Design notes on a minibinder for a Bacteroidales regulatory-like domain protein

The target was a carboxypeptidase regulatory-like domain-containing protein from Bacteroidales, possibly shown here as a single domain of the full protein.

Target sequence: MKTSKLFTAFLAILGFQTQSCTEVEEAPDEYGCPYTTFKTNGTVQDENGNKIKGAEVNVNINVIIEREDSTGATHNDTIGQFNKASVSDKKGNYEVAMRGDGYGKFYYEVITNKDGYEPDTIRKEVQSKDLEHLKEGTWGTILKNKIDIVLKKK

Starting binder sequence, 85 residues: SEPWIYYIFDKDGELLKPRAYDDPIKFLYKMIKDALDFIEKEGMDVVAVLYRDPNGKKTFFPIPKEKREKLKKFLEVLKKEIENQ

Backbone model:
Amino acid sequence: MKTSKLFTAFLAILGFQTQSCTEVEEAPDEYGCPYTTFKTNGTVQDENGNKIKGAEVNVNINVIIEREDSTGATHNDTIGQFNKASVSDKKGNYEVAMRGDGYGKFYYEVITNKDGYEPDTIRKEVQSKDLEHLKEGTWGTILKNKIDIVLKKK
Amino acid sequence: SEPWIYYIFDKDGELLKPRAYDDPIKFLYKMIKDALDFIEKEGMDVVAVLYRDPNGKKTFFPIPKEKREKLKKFLEVLKKEIENQ
Repeated sequence: MKTSKLFTAFLAILGFQTQSCTEVEEAPDEYGCPYTTFKTNGTVQDENGNKIKGAEVNVNINVIIEREDSTGATHNDTIGQFNKASVSDKKGNYEVAMRGDGYGKFYYEVITNKDGYEPDTIRKEVQSKDLEHLKEGTWGTILKNKIDIVLKKK
Repeated sequence: SEPWIYYIFDKDGELLKPRAYDDPIKFLYKMIKDALDFIEKEGMDVVAVLYRDPNGKKTFFPIPKEKREKLKKFLEVLKKEIENQ
């Protein structure tokens, strides 16, 4: 606890203007805080290529980072987990967008459900550098991941 | 037992994979050293640093190249502190 206040004091002594970051949707300023928006989109089809309307697509993203412990040993740690769902439209398109923390390595788990079809689960590990990056404001980044889904009839 | 985490950016986005540390002094040293390396070795005019403490509180600040000398002096202090651990 006190260590974080000491860091802020150190930065002030060095002449830095620090900004505490909050999850506030107010108008950005010159030093608005960095944020990451995870956009996952694609199509939902059957095995014949027919588009499927009304499929619930649930996207779960784990953010994984290398962590060095006090002994100097490193291991991977999950520092964030985000999930949100959307429903495919009449063209079979879906999009899930959610604000999240950080960059790094992402573990995506996409679970799709529609009555009459077997549930589908896609698991994909990606690096932030391998995703499409779009700017949003001064410090905002949209990380886009296209994931197409094929459902099998029960 | 949550770690300290830092991120370094320029105007085009993320400059390196985020790093996490349990030791706060080593964290501060590595964060400042990486930022300074981008300024001096990659010739950048400014980098931005975001860090997250063990309680999840985030702090954001830009580092312009004009702070190079102050940062170098600060790194020397941090390095000695690590060596005394």

Every structure and every binding effect described here was computed, not measured, and would need testing at the bench before being relied on.

1. In this binder, leucine 50 to histidine together with proline 62 to serine was predicted to boost binding, and both mutations were carried into the current lead. Leu50, on the third strand, had only grazed the target's Cys21 and Pro34, whereas His50 packed against Pro34. Pro62, on the fourth strand, had lightly touched the target's Phe16 and Gln17, and Ser62 kept only the slight touch to Phe16. Elsewhere, binder Leu15 gained packing on Tyr103 and Arg19 on Glu66, while Glu14 lost a hydrogen bond to Ser128 and Pro18 lost its contacts with Tyr103 and Gly104. The closer contact with Pro34 may have helped, but the two mutations were not separated.

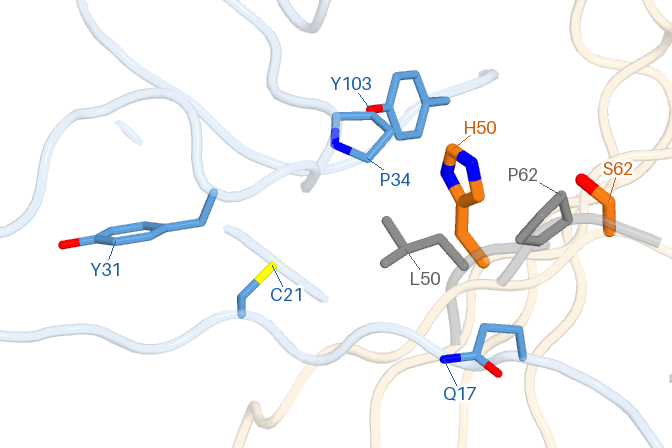
Close-up of leucine 50 to histidine and proline 62 to serine, with the old side chains in gray, the new ones in orange and target residues including Cys21, Pro34 and Tyr103 in blue. Only one of the repeated predictions is pictured each time, with dashes for its possible hydrogen bonds; the description keeps to bonds found in a majority of the models.

2. The affinity conferred by tyrosine 7 to arginine plus histidine 50 to leucine was predicted to trail that of the current lead by a wide margin, so neither mutation was kept. Tyr7, on the first strand, had packed on the target's Gly102 and Tyr103, and Arg7 kept only Tyr103. Leu50 still packed on Pro34, as His50 had. Binder Leu15 lost its contact with Tyr103, Arg19 lost Glu66, and Asp22 lost a side-chain hydrogen bond to the backbone of Ser70. Arginine is charged and lacks an aromatic ring, which may suit the surface around Gly102 and Tyr103 less well than tyrosine did, though the design did not test position 7 alone.

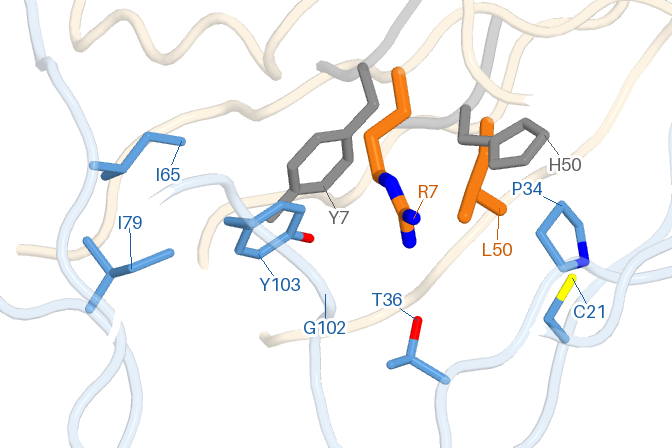
Close-up of tyrosine 7 to arginine and histidine 50 to leucine, with target residues including Pro34, Gly102 and Tyr103.

3. Grafting phenylalanine 9 to tyrosine, tyrosine 21 to phenylalanine and phenylalanine 27 to leucine onto the current lead was predicted to loosen its grip on the target severely, and the lead stayed as it was. Phe9, on the first strand, had packed on the target's Tyr103, and Tyr9 packed on Pro34 instead. Phe21, on the second strand, still lay against Glu68, and Leu27, on the first helix, still met the target's Phe7. Binder Tyr7 lost Gly102 and Arg19 lost Glu66, even as Met31 and Leu71 gained contacts. The added hydroxyl at position 9 may have been unwelcome in a largely nonpolar spot, but any of the three mutations could have carried the loss.

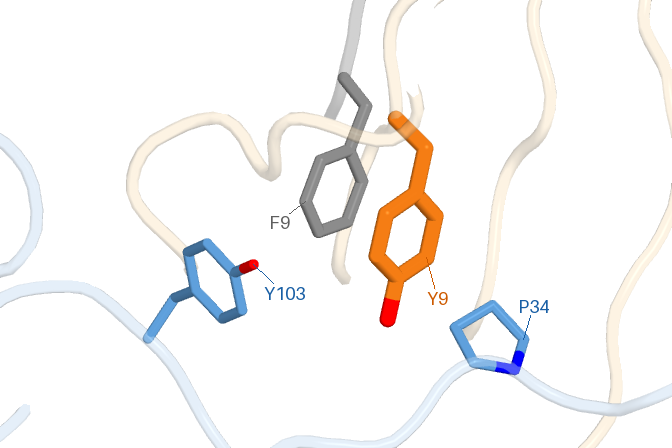
Close-up of phenylalanine 9 to tyrosine, with the target's Pro34 and Tyr103.

4. Once tyrosine 7 to phenylalanine, leucine 28 to glutamine and phenylalanine 60 to tyrosine were introduced, the interaction between binder and target was predicted to weaken greatly, and all three were dropped. Phe7 kept the contact with the target's Gly102 but not the one with Tyr103. Gln28, on the first helix, still touched the target's Phe7, now with a polar side chain against an aromatic ring. On the fourth strand, Phe60 had packed on Gln19, Gly32, Cys33, Pro34 and Trp139; Tyr60 kept the backbone pairing with Gln19 but packed only on Gln19 and Pro34. Binder Trp4 and Phe27 also lost the target's Phe7. The reduced packing around position 60 is a plausible contributor, not a proven one.

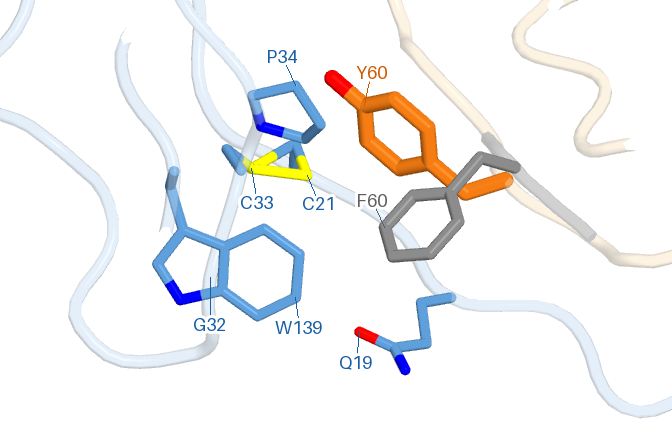
Close-up of phenylalanine 60 to tyrosine, with target residues including Gln19, Pro34 and Trp139.

5. For the mutation pair tyrosine 7 to phenylalanine and proline 18 to arginine, the predicted binding call was much weakened relative to the current lead, which therefore stood. Phe7 kept Tyr103 and lost Gly102. Pro18, on the second strand, had packed on the target's Ile65; Arg18 kept that contact, added packing on Tyr103, and placed side-chain hydrogen bonds on the backbone of Ile64 and Tyr103. On contacts alone, position 18 looked richer than before, so the listed contacts do not explain the drop. One possibility is that a positive charge was poorly placed near the target's Lys105.

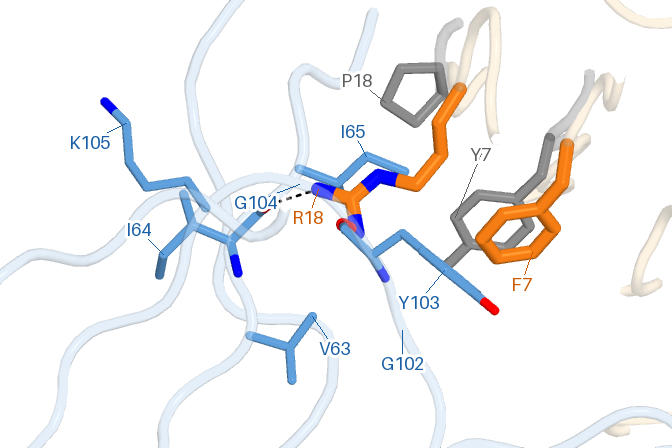
Close-up of tyrosine 7 to phenylalanine and proline 18 to arginine, with target residues including Ile65, Gly102, Tyr103 and Lys105.

6. In this binder, proline 3 to isoleucine, tryptophan 4 to tyrosine and leucine 28 to isoleucine were together predicted to reduce binding sharply, and none was carried forward. Ile3, in the N-terminal loop, kept its packing on the target's Arg67 and added Asp77. Trp4, on the first strand, had packed on Thr3, Ser4 and Phe7, while Tyr4 only brushed Thr3. Ile28 still packed on the target's Phe7. The backbone hydrogen bond from binder Ser1 to Arg67 disappeared, as did Tyr7's contact with Gly102 and Pro18's with Ile65. The smaller ring at position 4 probably covered less nonpolar surface, though the other two mutations remain possible causes.

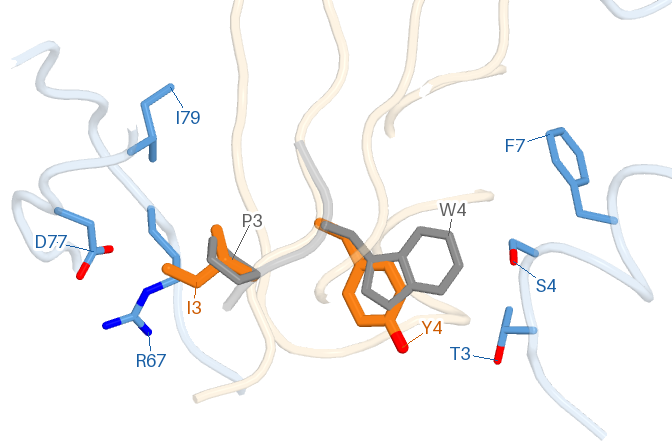
Close-up of proline 3 to isoleucine and tryptophan 4 to tyrosine, with target residues including Thr3, Phe7, Arg67 and Asp77.

7. The affinity conferred by tryptophan 4 to alanine and isoleucine 5 to valine was predicted to trail that of the current lead, a plain loss but not one of the large ones, and the lead was retained. Ala4 packed only on the target's Thr3, giving up Ser4 and Phe7. Val5, next to it on the first strand, moved its packing from Ile79 to Ile65. Binder Lys17 gained a salt bridge with Glu66, but Ser1 lost its backbone hydrogen bond to Arg67, Tyr7 lost Gly102, and Asp22 lost its bond to the backbone of Ser70. Losing the large tryptophan side chain is the likeliest reason, with the valine's share unknown.

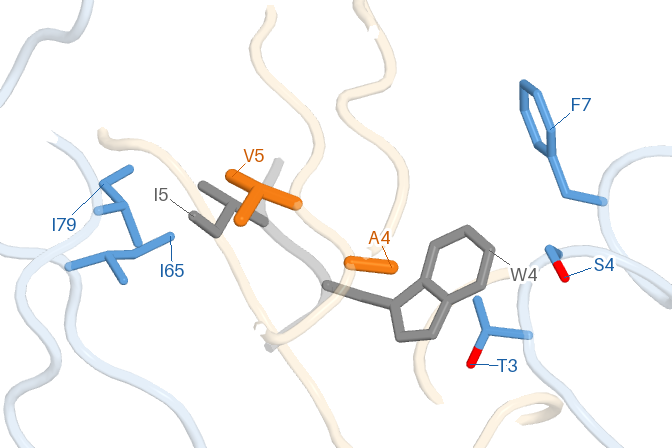
Close-up of tryptophan 4 to alanine and isoleucine 5 to valine, with target residues including Thr3, Phe7, Ile65 and Ile79.

8. Grafting isoleucine 5 to threonine, tyrosine 7 to glutamate and aspartate 22 to asparagine onto the current lead was predicted to loosen its grip on the target heavily, so the lead did not change. Thr5 packed on Ile65 rather than Ile79, and Glu7 kept Tyr103 but not Gly102. The greatest change in contacts was at position 22, in the loop after the second strand. Asp22 had formed a salt bridge with the target's Arg67, paired backbone to backbone with Glu68, and touched Asp69 and Ser70; Asn22 barely reached Arg67. Asparagine has no charge with which to hold an arginine, which probably contributed, although three positions had changed at once.

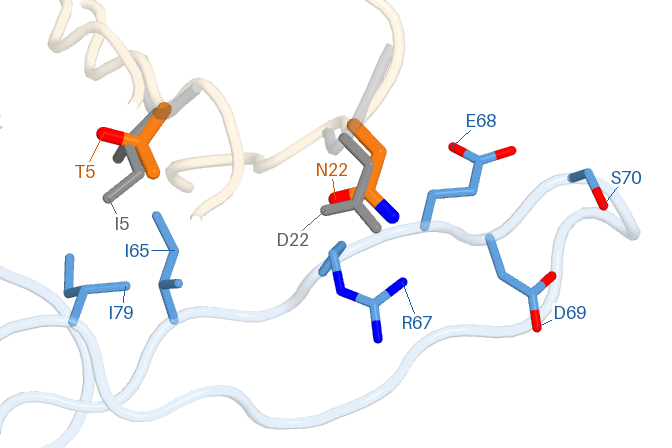
Close-up of isoleucine 5 to threonine and aspartate 22 to asparagine, with target residues including Arg67, Glu68, Ser70 and Ile79.

9. Once tyrosine 7 to aspartate and phenylalanine 60 to tyrosine were introduced, the interaction between binder and target was predicted to weaken greatly, and both were discarded. Asp7 kept its contact with Tyr103 and lost Gly102. Tyr60 held the backbone pairing with Gln19 and this time reached the target's Cys21 and Tyr31, with a side-chain hydrogen bond to the backbone of Tyr31, but it lost Pro34 and Trp139. The new hydrogen bond evidently did not rescue the design. Trading nonpolar contact for a polar one may have been a poor exchange here, and the short, charged Asp7 may have added to the cost.

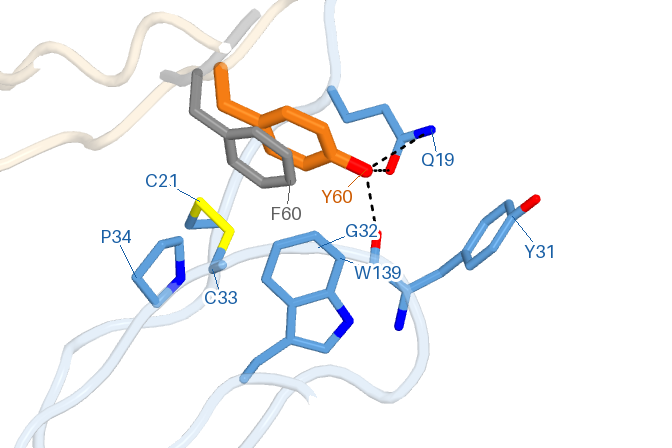
Close-up of phenylalanine 60 to tyrosine, with target residues including Gln19, Tyr31, Pro34 and Trp139.

10. For the mutation pair alanine 20 to glutamine and phenylalanine 60 to tryptophan, the predicted binding call was far weaker than the current lead, which was kept. The binder also shifted its position on the target. Ala20, on the second strand, had packed on Ile65 and Arg67 and paired through its backbone with Glu66 and Glu68. Gln20 instead bonded to Arg67 and touched Asp69, without that pairing. Trp60 left the Gln19 and Pro34 region altogether and packed on Asp101, Gly102 and Tyr103. Either larger side chain may have been too bulky for its place, and the design cannot say which one drove the shift.

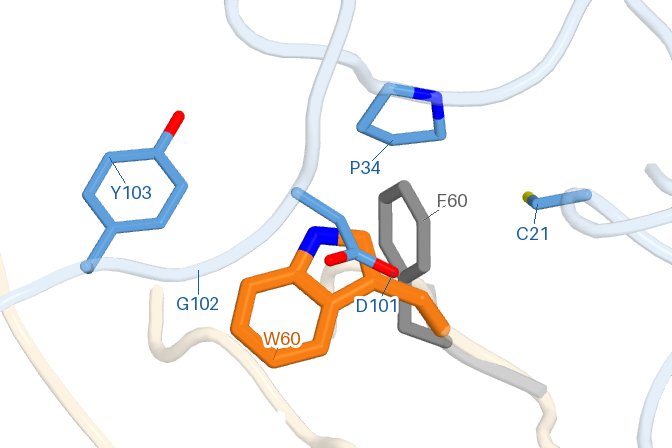
Close-up of phenylalanine 60 to tryptophan, with the old binder laid onto the new pose and target residues including Pro34, Asp101 and Tyr103.

11. In this binder, alanine 48 to serine with serine 62 to alanine was predicted to boost binding, and the pair joined His50 in the current lead. Neither position offered an obvious reason. Residue 48, on the third strand, had no steady target contact before or after, and residue 62 merely grazed the target's Phe16 in both forms. Elsewhere, binder Lys58 gained a side-chain hydrogen bond to the backbone of Pro34 and Thr59 gained one to Ser20, while Tyr7 lost Gly102. The direct contacts of the mutated residues leave the gain unexplained.

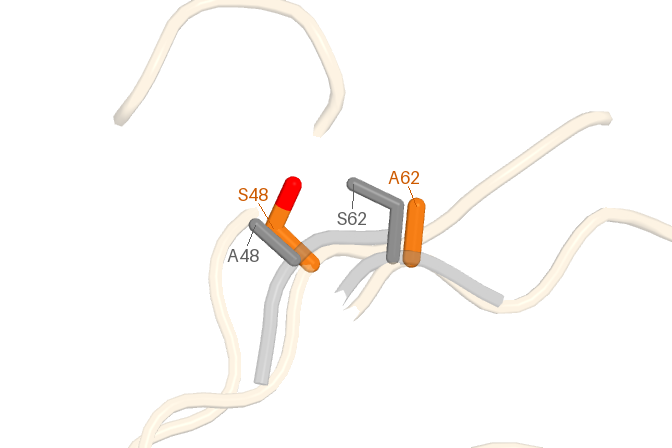
Close-up of alanine 48 to serine and serine 62 to alanine, where no target residue is close enough to be drawn.

12. The affinity conferred by arginine 19 to glutamine and phenylalanine 60 to methionine was predicted to trail far behind that of the current lead, and neither was adopted. In the lead, Arg19, on the second strand, packed on the target's Glu66 and formed a salt bridge with it, while Phe60 paired with Gln19 and packed on Gln19, Ser20, Cys21 and Pro34. With both mutations in place, the model no longer settled on a dependable arrangement, so no new contacts can be read. Glutamine removed the positive charge facing Glu66 and methionine removed the aromatic ring; either loss, or both, could lie behind the result.

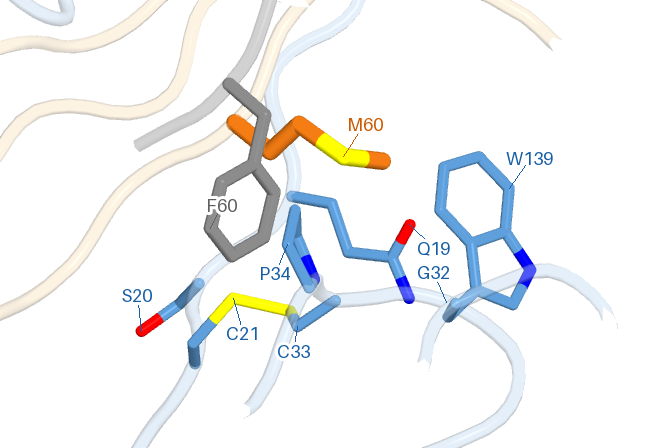
Close-up of phenylalanine 60 to methionine, with target residues including Gln19, Cys21, Pro34 and Trp139.

13. Grafting proline 24 to leucine, aspartate 53 to glutamate and threonine 59 to glutamine onto the current lead was predicted to loosen its grip on the target by a large margin, leaving the lead in place. Leu24, at the start of the first helix, exchanged the target's Thr3 for Phe7. Asp53, on the third strand, had bonded to Ser4, but the longer Glu53 barely touched it. Gln59, on the fourth strand, bonded to Thr18 and packed on Thr18 and Gln19, giving up Ser20. Binder Lys58 and Phe60 both lost contacts with Pro34. The extra length at positions 53 and 59 may have disturbed a close fit, but the three effects cannot be told apart.

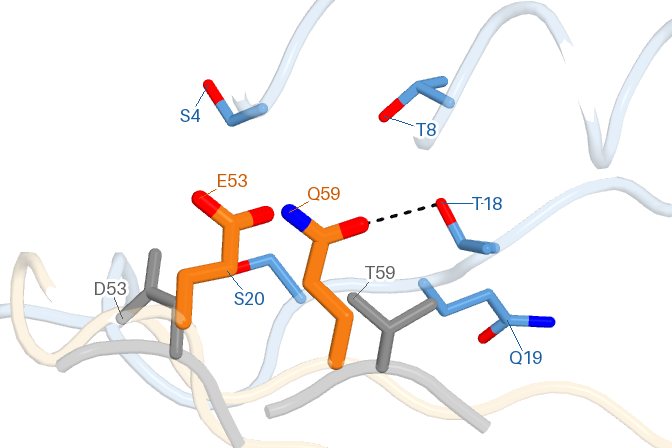
Close-up of aspartate 53 to glutamate and threonine 59 to glutamine, with target residues including Ser4, Thr18 and Ser20.

14. Once tyrosine 7 to phenylalanine, lysine 26 to isoleucine and valine 46 to lysine were introduced, the interaction between binder and target was predicted to weaken greatly, and the lead was unchanged. Phe7 packed on both Gly102 and Tyr103, one contact more than Tyr7 then had. Lys26, on the first helix, had formed a salt bridge with the target's Glu68, which Ile26 could only brush. Residue 46 had no steady contact in either form. The lost salt bridge is the clearest change, yet it may not account for so large a drop.

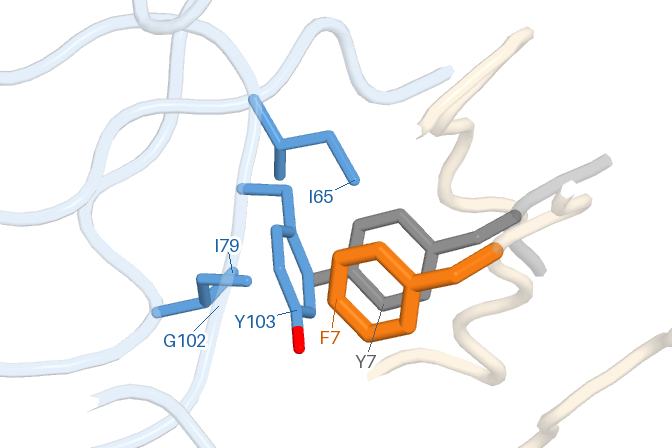
Close-up of tyrosine 7 to phenylalanine, with target residues including Ile65, Gly102 and Tyr103.

15. For the mutations proline 18 to glutamate, histidine 50 to leucine and phenylalanine 61 to valine, the predicted binding call was improved relative to the current lead, and all three were taken up. Glu18 kept the packing on the target's Ile65 and added a side-chain hydrogen bond to the backbone of Lys105. Leu50 packed on Pro34 and Tyr103, where His50 had barely touched Pro34. On the fourth strand, Phe61 had met Leu11, Phe16 and Thr18; Val61 met Phe10, Leu14 and Thr18. The binder shifted on the target, with Phe9 gaining Pro34 and Trp139 and Trp4 losing Thr3 and Ser4. A negative charge near Lys105 may have helped, but the gain belongs to the set.

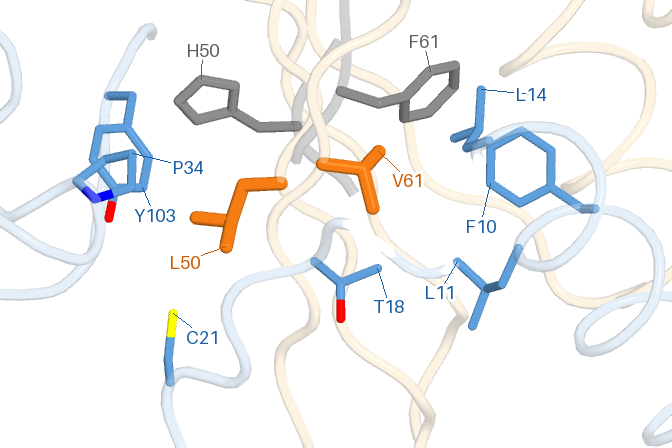
Close-up of histidine 50 to leucine and phenylalanine 61 to valine, with target residues including Phe10, Leu14, Pro34 and Tyr103.

16. In this binder, lysine 26 to glutamate with methionine 31 to leucine was predicted not to alter binding appreciably, so the current lead was left as it was. Glu26 put a negative charge close to the target's Glu68, where Lys26 had formed a salt bridge. Leu31, also on the first helix, barely touched Phe10, on which Met31 had packed. Asp22 lost its bond to the backbone of Ser70, and Val61 lost Phe10. These changes would suggest a loss, and the contacts do not explain why none was predicted.

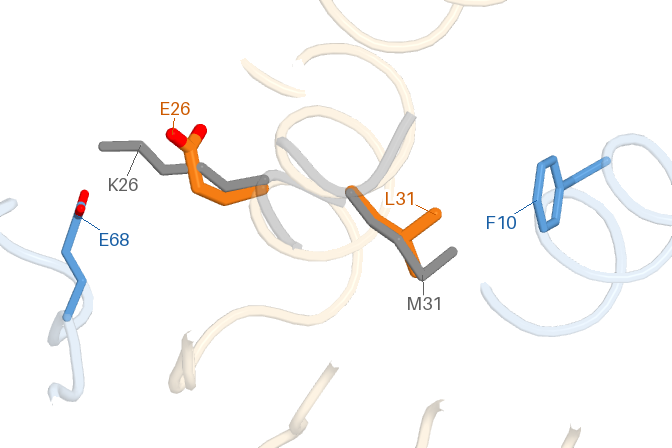
Close-up of lysine 26 to glutamate and methionine 31 to leucine, with the target's Phe10 and Glu68.

The best design overall was the fifteenth, predicted to bind far better than the starting binder. It differs from the start by proline 18 to glutamate, alanine 48 to serine, phenylalanine 61 to valine and proline 62 to alanine; position 50 ended as the original leucine.

Final binder sequence: SEPWIYYIFDKDGELLKERAYDDPIKFLYKMIKDALDFIEKEGMDVVSVLYRDPNGKKTFVAIPKEKREKLKKFLEVLKKEIENQ

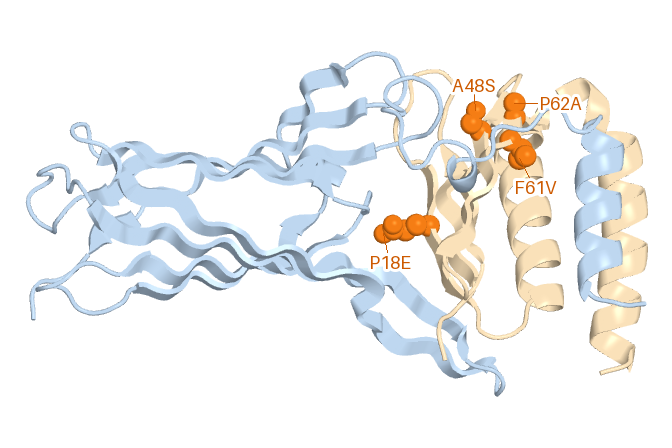
The whole final complex, with the target in pale blue, the binder in pale orange and the side chains that differ from the start as orange spheres.

What this target wants from a binder, as far as the predictions go, is a nonpolar core framed by well-placed charges. Phe60 sits at the center of that core, against Gln19, Cys33, Pro34 and Trp139. Tyrosine, tryptophan and methionine there all appeared in designs with large predicted losses, so the predictions favor keeping phenylalanine, although each came with other mutations. Tyr7, beside Tyr103, deserves similar caution: arginine, phenylalanine, glutamate and aspartate all featured in losing combinations, never alone. Nearby, Phe9 and Trp4 are best left as large aromatics, with the same reservation.

Position 50 accepted both histidine and leucine in improved designs, and leucine gave the broader packing in the final one. On the first and second helices, nonpolar residues such as Leu28, Leu71 and Phe74 cover the target's Phe10 and its neighbors, and polar replacements look risky there.

Along the second strand and the loop after it, charge matters. Asp22 faces Arg67 and Arg19 faces Glu66 and Glu68, and the designs that neutralized them lost heavily, in company with other mutations. Ala20 is probably best kept small where the strands pair. At position 18, glutamate featured in a gain and arginine in a loss, which favors a negative charge near Lys105. Lys26 seems more negotiable, since reversing its charge alongside a change at position 31 cost nothing in the predictions.

The predictions therefore favor keeping the aromatic cluster and the Arg67 salt bridge intact, avoiding extra bulk or polarity at the core, and exploring the edges, where positions 18, 48, 61 and 62 all changed in designs that improved.